Target, an acylphosphatase from unclassified Elusimicrobiota: MRLSFRISGRVQGVGYRWFVKEAAAKHAVAGWVRNALDGAVEGEAQGGVPALDSFLKEIKSGHPWAEVQEAETQEMLDSQTAEKDFHIKPTA

Starting design, a 64-residue minibinder: QFTLEDPREMQASFRRLIREWRAEAARESDPGAAREDGRDLLAYILSQIAAMLESLRRQRREQQ

Predicted structure:
Amino acid sequence: MRLSFRISGRVQGVGYRWFVKEAAAKHAVAGWVRNALDGAVEGEAQGGVPALDSFLKEIKSGHPWAEVQEAETQEMLDSQTAEKDFHIKPTA
Amino acid sequence: QFTLEDPREMQASFRRLIREWRAEAARESDPGAAREDGRDLLAYILSQIAAMLESLRRQRREQQ
């Protein structure tokens, strides 16, 4: 399963992308994360349903300095990507 | 993300992350992007240390 996600709040400048990357490694989730120009953090996550659920729960509430206000997710129905890693992409 | 019972694992994890950042920075053609990622990594490391210290203070209060 592959999801797109978008996290709003005080989530840039606090180490949130590295936190998300480490959470992905912990739960065996592949994909990517980046800062968006509007202040949100966005990305894509791929893995088993239980792994994705655990990953999303951690990134919504597990960073001590981040203040997550909204978390939007959407299933990507036509994904064929078989990434093995999770990485940080440049700000866009 | 780290427990208070695993200080060696926390140190090893931070060293690994710094090596990863250095490798990515060496491949990055935009020096500003590499510095932004480095500042974010530093913030992450500090947030993890701060969380560990808060957990220690909480444990001491609960034991008294």
């Amino acid at each position: 399963m592959r999801l797109s996600f978008r996290i709003s709040g005080r989530v840039q400048g606090v180490g949130y992308r590295w936190f998300v990357k480490e959470a992905a490694a912990k739960h065996a989730v592949a994909g990517w994360v980046r800062n968006a120009l509007d202040g949100a953090v966005e990305g894509e996550a791929q893995g088993g349903v239980p792994a994705l659920d655990s990953f999303l729960k951690e990134i919504k509430s597990g960073h001590p300095w981040a203040e997550v206000q909204e978390a939007e997710t959407q299933e990507m129905l036509d994904s064929q990507t078989a990434e093995k890693d999770f990485h940080i992409k440049p700000t866009a | 993300q780290f427990t208070l019972e695993d200080p060696r694992e926390m140190q090893a994890s931070f060293r690994r992350l710094i090596r990863e950042w250095r490798a990515e920075a060496a491949r990055e053609s935009d020096p500003g992007a590499a510095r932004e990622d480095g500042r974010d990594l530093l913030a992450y490391i500090l947030s993890q240390i701060a969380a560990m210290l808060e957990s220690l203070r909480r444990q001491r209060r609960e034991q008294q």

The site centers on a target helix bearing Arg17, Trp18, Phe19, Lys21 and Glu22, flanked by loops containing Val14 and Gly15, and His63, Pro64 and Trp65. The binder lays two helices against it. All structures and binding outcomes here are computed, not measured.

The first step is D37T, in the binder's second helix. Asp37 forms a salt bridge with target Arg17, and its backbone hydrogen-bonds to target Trp18. In the D37T variant, predicted recognition of the target is better. Thr37 keeps the backbone bond, while the salt bridge goes, as does a hydrogen bond from binder Glu36 to target Thr91. Removing a charge beside binder Glu36 and Asp40 may ease repulsion. D37T is carried forward.

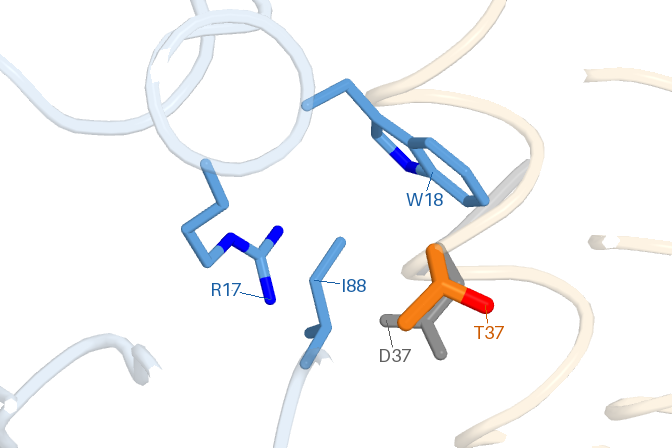
D37T by target Arg17, Trp18 and Ile88, with the old side chain gray, the new one orange and target residues blue. The close-ups each come from a single predicted structure, whose polar contacts are dashed; some don't hold up in repeat predictions, and the text doesn't count them.

Next comes L17G/W21F/A34V/S47P. In the first helix, Leu17 rests on target Trp18 and Glu22, and Trp21 on Trp18. In the second, Ala34 has no lasting contact and Ser47 meets target Pro64 and Trp65. This binder is predicted to bind far more weakly than the running best, with no reliable placement. Lost packing and helix disruption by glycine and proline are plausible causes, but cannot be separated.

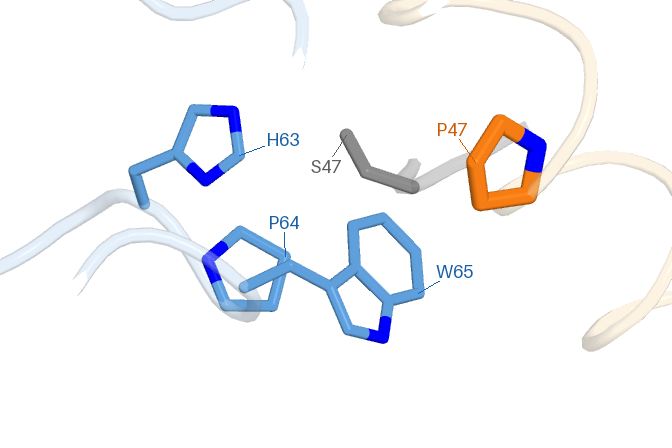
S47P by target His63, Pro64 and Trp65.

R16K/L17M/E36R/L41E alters the binder's Arg16 and Glu36, which pair with target Glu22 and Arg17 respectively, and its Leu17 and Leu41, which both touch target Trp18. With these in place, predicted binding falls sharply and the complex is poorly defined. Arginine facing arginine, or a carboxylate against the indole ring, could each be costly.

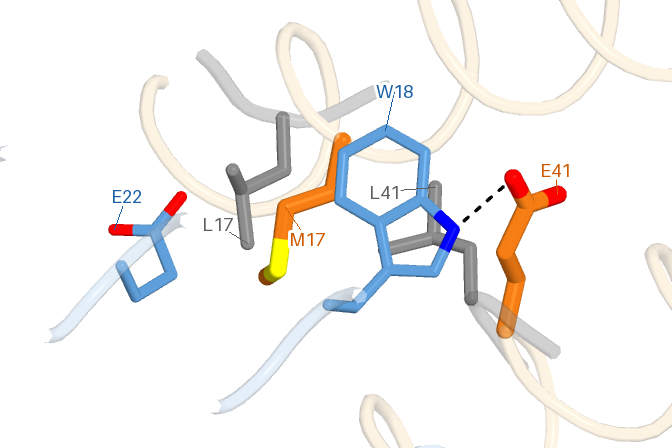
L17M and L41E by target Trp18 and Glu22.

L41F changes only the leucine against target Trp18. In this variant, modelled recognition is poorer. Phe41 still touches the ring, and binder Glu24 gains contact with target Trp18 and Lys21, but binder Leu17, Thr37 and Asp40 lose their contacts with Trp18. The bulkier side chain probably displaces its neighbors.

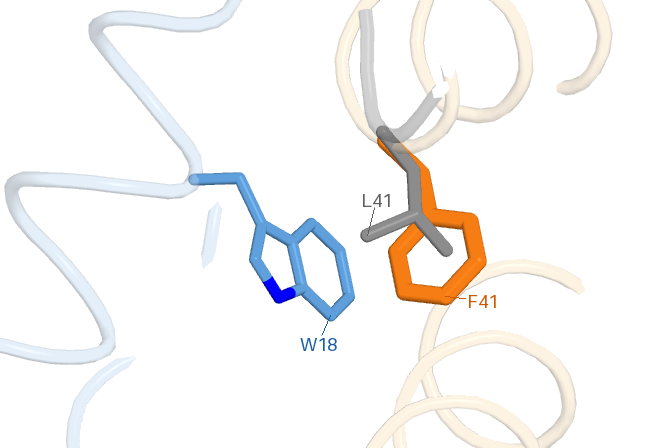
L41F by target Trp18.

Y44S replaces a second-helix tyrosine that lies across target Gly15, Trp18, Phe19 and Glu22. This binder is expected to bind much more weakly than the running best, and it finds no dependable position. Serine presumably leaves the space under the ring empty.

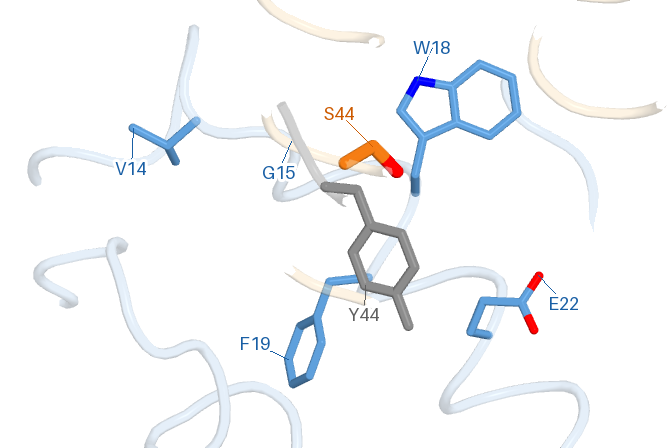
Y44S by target Val14, Gly15, Trp18, Phe19 and Glu22.

Y44H puts a different ring in place of the same tyrosine. With it, computed binding falls steeply. His44 retains target Gly15, Trp18 and Phe19 but no longer reaches Glu22. A shorter, more polar ring seems a poor filler for this largely nonpolar surface.

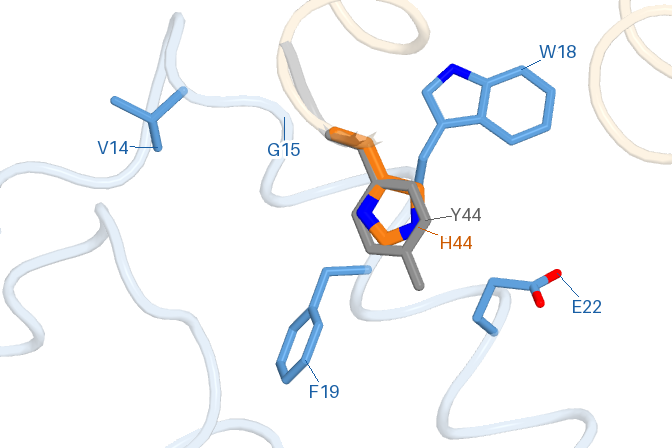
Y44H by target Val14, Gly15, Trp18, Phe19 and Glu22.

A50L enlarges a second-helix alanine that touches target Trp65. In the A50L variant, predicted recognition is poorer. Leu50 meets the same tryptophan, and binder Glu36 regains its bond to target Thr91. These contacts do not explain the decline.

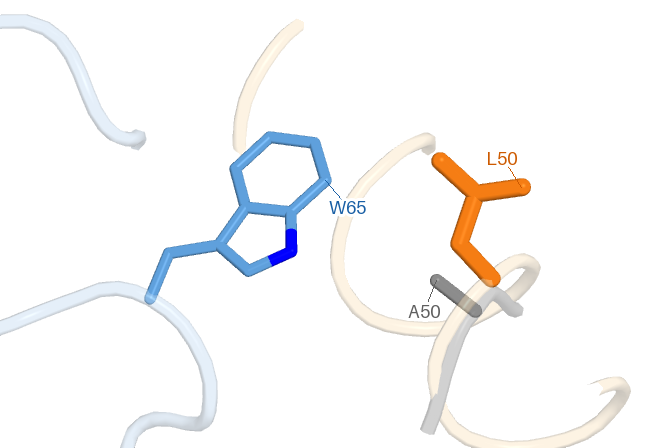
A50L by target Trp65.

E20Y replaces a first-helix glutamate salt-bridged to target Lys21. This binder is predicted to bind more strongly than the running best. Tyr20 lies against both Lys21 and Trp18 of the target. Covering the indole and the lysine's hydrocarbon stem is probably worth more than an exposed charge pair. E20Y joins D37T in the running best.

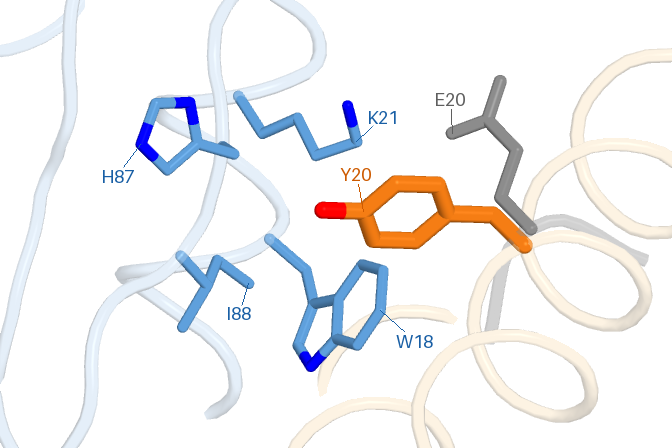
E20Y by target Trp18, Lys21, His87 and Ile88.

P7L/E24A/G32A/Q48R acts mostly away from the interface. Of the old residues, only Gln48 grazes the target, at Phe19 and Pro64. With these in place, predicted binding rises. None of the new side chains holds a steady contact, but binder Tyr20 gains a hydrogen bond to target His87. Replacing proline and glycine may firm up the helices, though no single mutation can be credited. All four are kept.

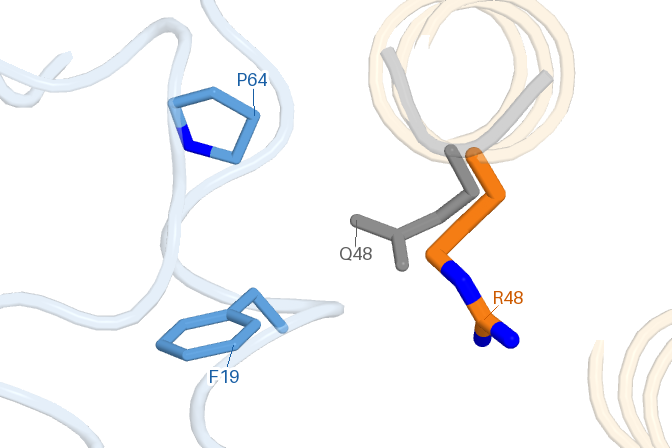
Q48R by target Phe19 and Pro64.

The next step is Y20Q/E36Q/L41I/S47F. Binder Tyr20 now covers target Trp18 and Lys21 and hydrogen-bonds to His87 and the Ile88 backbone on a target strand. Glu36, Leu41 and Ser47 meet target Arg17, Trp18 and Trp65 respectively. In this variant, modelled recognition is far poorer, with no clear binding arrangement. Losing the ring, losing the charge and crowding Trp65 could all contribute.

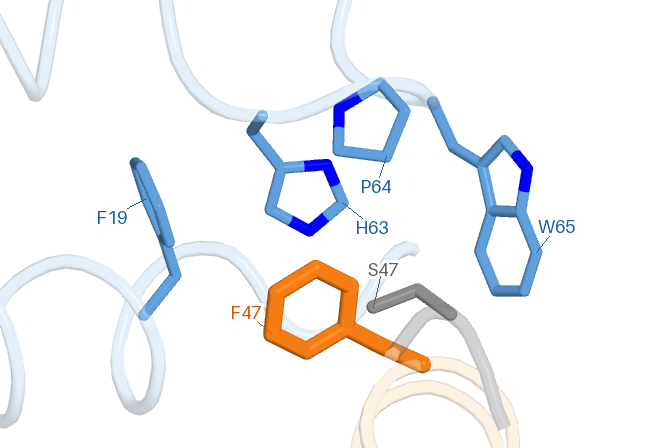
S47F by target Phe19, His63, Pro64 and Trp65.

S47P alone changes the serine against target Trp65. This binder is expected to bind far more weakly than the running best. Pro47 still touches Trp65, as binder Arg48 now does. Elsewhere, binder Leu17 loses target Lys21, Tyr20 loses His87, and Asp40 loses its bond to the Val14 backbone. Proline cannot donate a helical hydrogen bond, so it may bend the helix and shift distant contacts.

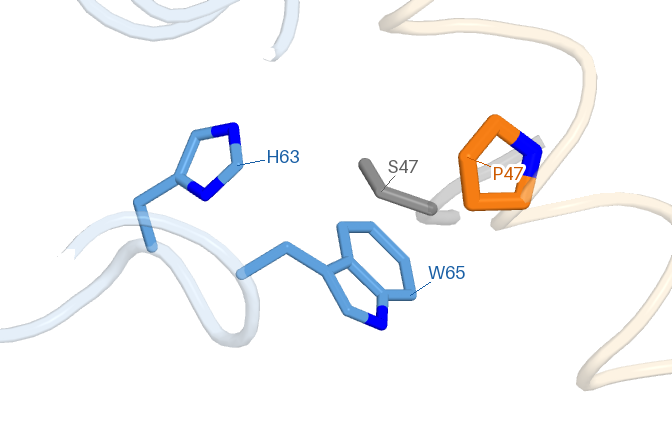
S47P by target His63 and Trp65.

Y44I substitutes an aliphatic side chain for the tyrosine spanning target Gly15, Trp18, Phe19 and Glu22. With it, predicted binding drops heavily and the binder's placement becomes uncertain. Taken with serine and histidine, this suggests that the position needs tyrosine's length and flat face, and that hydrophobicity alone is insufficient.

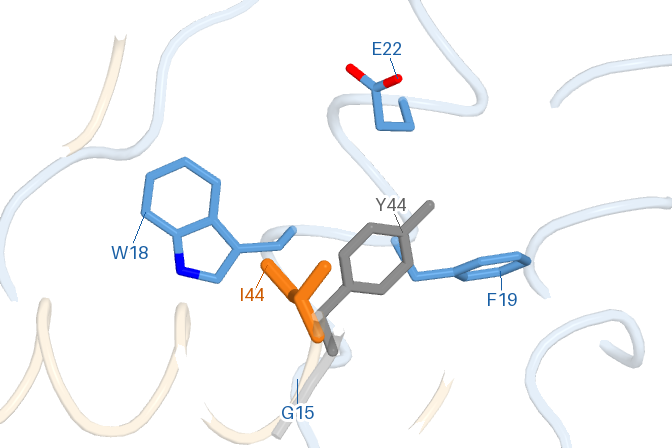
Y44I, laid onto the earlier design's pose, by target Gly15, Trp18, Phe19 and Glu22.

T37E changes the threonine whose backbone bonds to target Trp18. In the T37E variant, computed recognition is much poorer. Glu37 pairs with target Arg17 and both touches and hydrogen-bonds to Trp18. However, binder Glu36 loses Arg17, Asp40 loses its packing on target Gly15, and Tyr20 loses His87. Since aspartate also trails threonine, an acid here probably competes with its acidic neighbors.

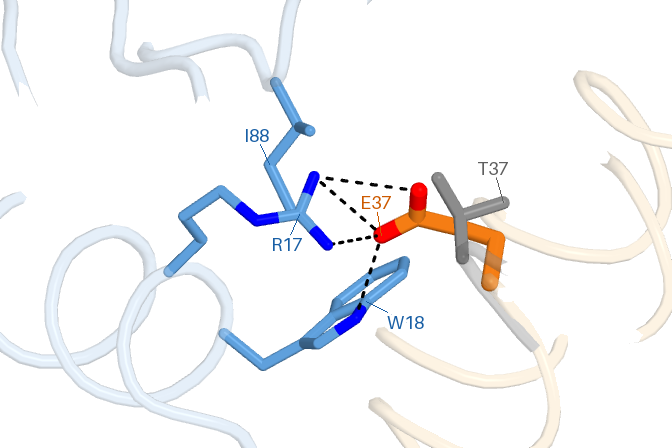
T37E by target Arg17, Trp18 and Ile88.

L17F/Y20R/A43S/L46F involves both helices. Binder Leu17 touches target Trp18, Lys21 and Glu22, with Tyr20 alongside reaching the strand. Ala43 sits on target Val14 and Leu46 on Trp65. This binder is predicted to bind much more weakly than the running best, and no trustworthy complex emerges. Arginine beside target Lys21 may be repelled, but the other mutations could matter as much.

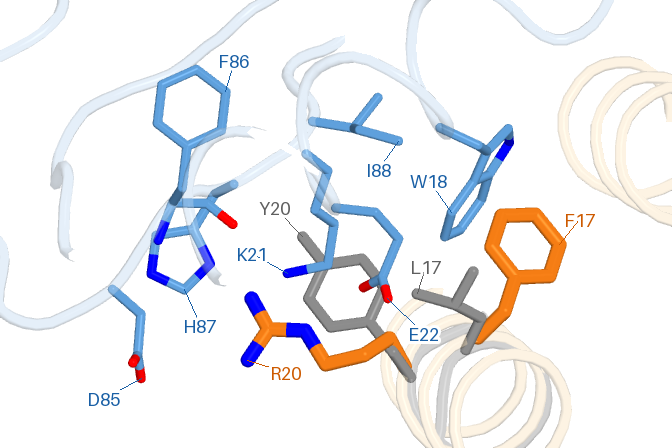
Y20R and L17F, laid onto the earlier design's pose, by target Trp18, Lys21, Glu22 and Asp85 through Ile88.

L17V shortens the leucine that spans target Trp18, Lys21 and Glu22. With it in place, predicted binding falls. Val17 reaches only Trp18. Binder Ala50 picks up target Trp65, but Tyr20 loses Lys21 and both hydrogen bonds to the strand. Leucine's reach likely helps seat the first helix and its tyrosine.

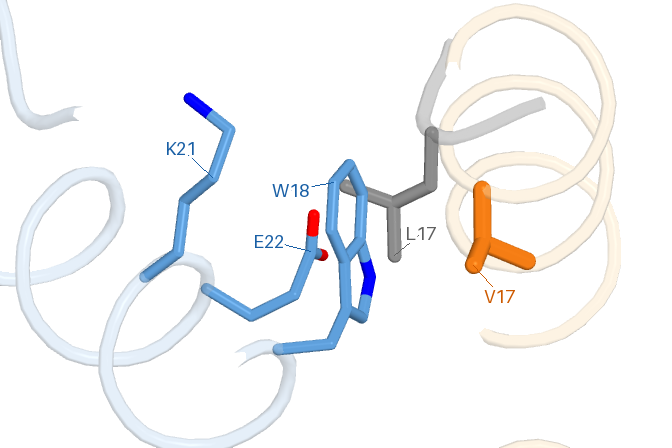
L17V by target Trp18, Lys21 and Glu22.

S13G/Y20H/E36P/Y44W replaces binder Ser13, hydrogen-bonded to target Glu22, along with Glu36, paired with target Arg17, and both tyrosines that flank target Trp18. In this variant, modelled recognition is far poorer and the binder has no settled position. Glycine and proline may weaken the helices while the new rings fit badly, so tryptophan at 44 cannot be judged separately.

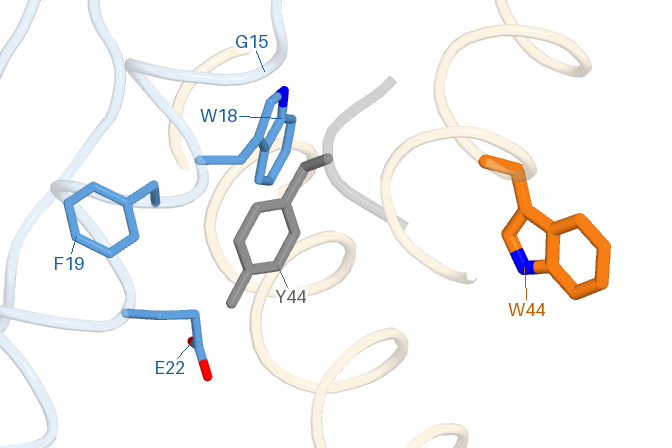
Y44W, laid onto the earlier design's pose, by target Gly15, Trp18, Phe19 and Glu22.

W21I replaces the first-helix tryptophan resting on target Trp18. This binder is expected to bind far more weakly than the running best, without a credible docked position. The broad indole probably encloses Trp18, and perhaps braces the binder's helices, in a way isoleucine cannot.

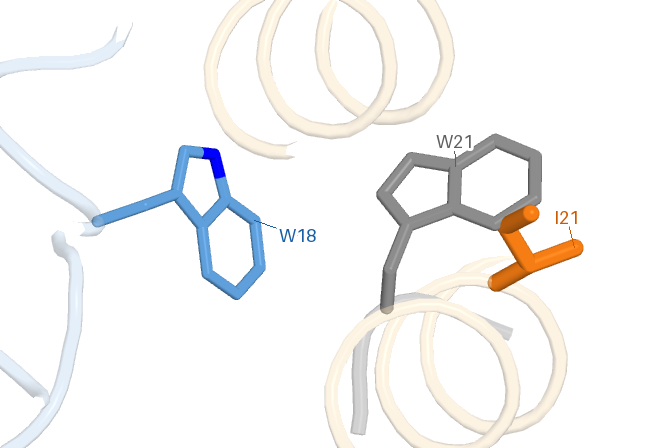
W21I, laid onto the earlier design's pose, by target Trp18.

The best design overall carries P7L/E20Y/E24A/G32A/D37T/Q48R. It is predicted to bind far better than the start, with a well-defined interface.

Final design: QFTLEDLREMQASFRRLIRYWRAAAARESDPAAARETGRDLLAYILSRIAAMLESLRRQRREQQ

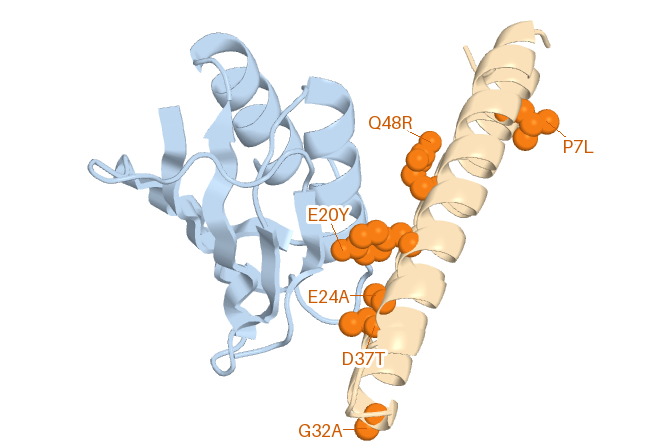
The final complex, with the target pale blue, the binder pale orange and the side chains that differ from the start as orange spheres.

The predictions favor a binder that surrounds target Trp18 with closely fitted side chains: Leu17, Tyr20 and Trp21 from the first helix, and Leu41 and Tyr44 from the second. Tyr44 also covers target Gly15, Phe19 and Glu22, while Tyr20 extends to His87 and Ile88. Position 37 does best with small, neutral threonine.

Around this core, binder Asp40 and Glu36 pair with target Arg17, Ser13 and Arg16 engage target Glu22, Ala43 meets Val14, and Leu46 and Ser47 meet Trp65. Those contacts are present in the best model, but their individual worth is largely untested. The predictions argue against smaller side chains at binder positions 17, 21 and 44, extra bulk at 41 or 50, an acid at 37 and proline at 47, even where the substitution brings new contacts.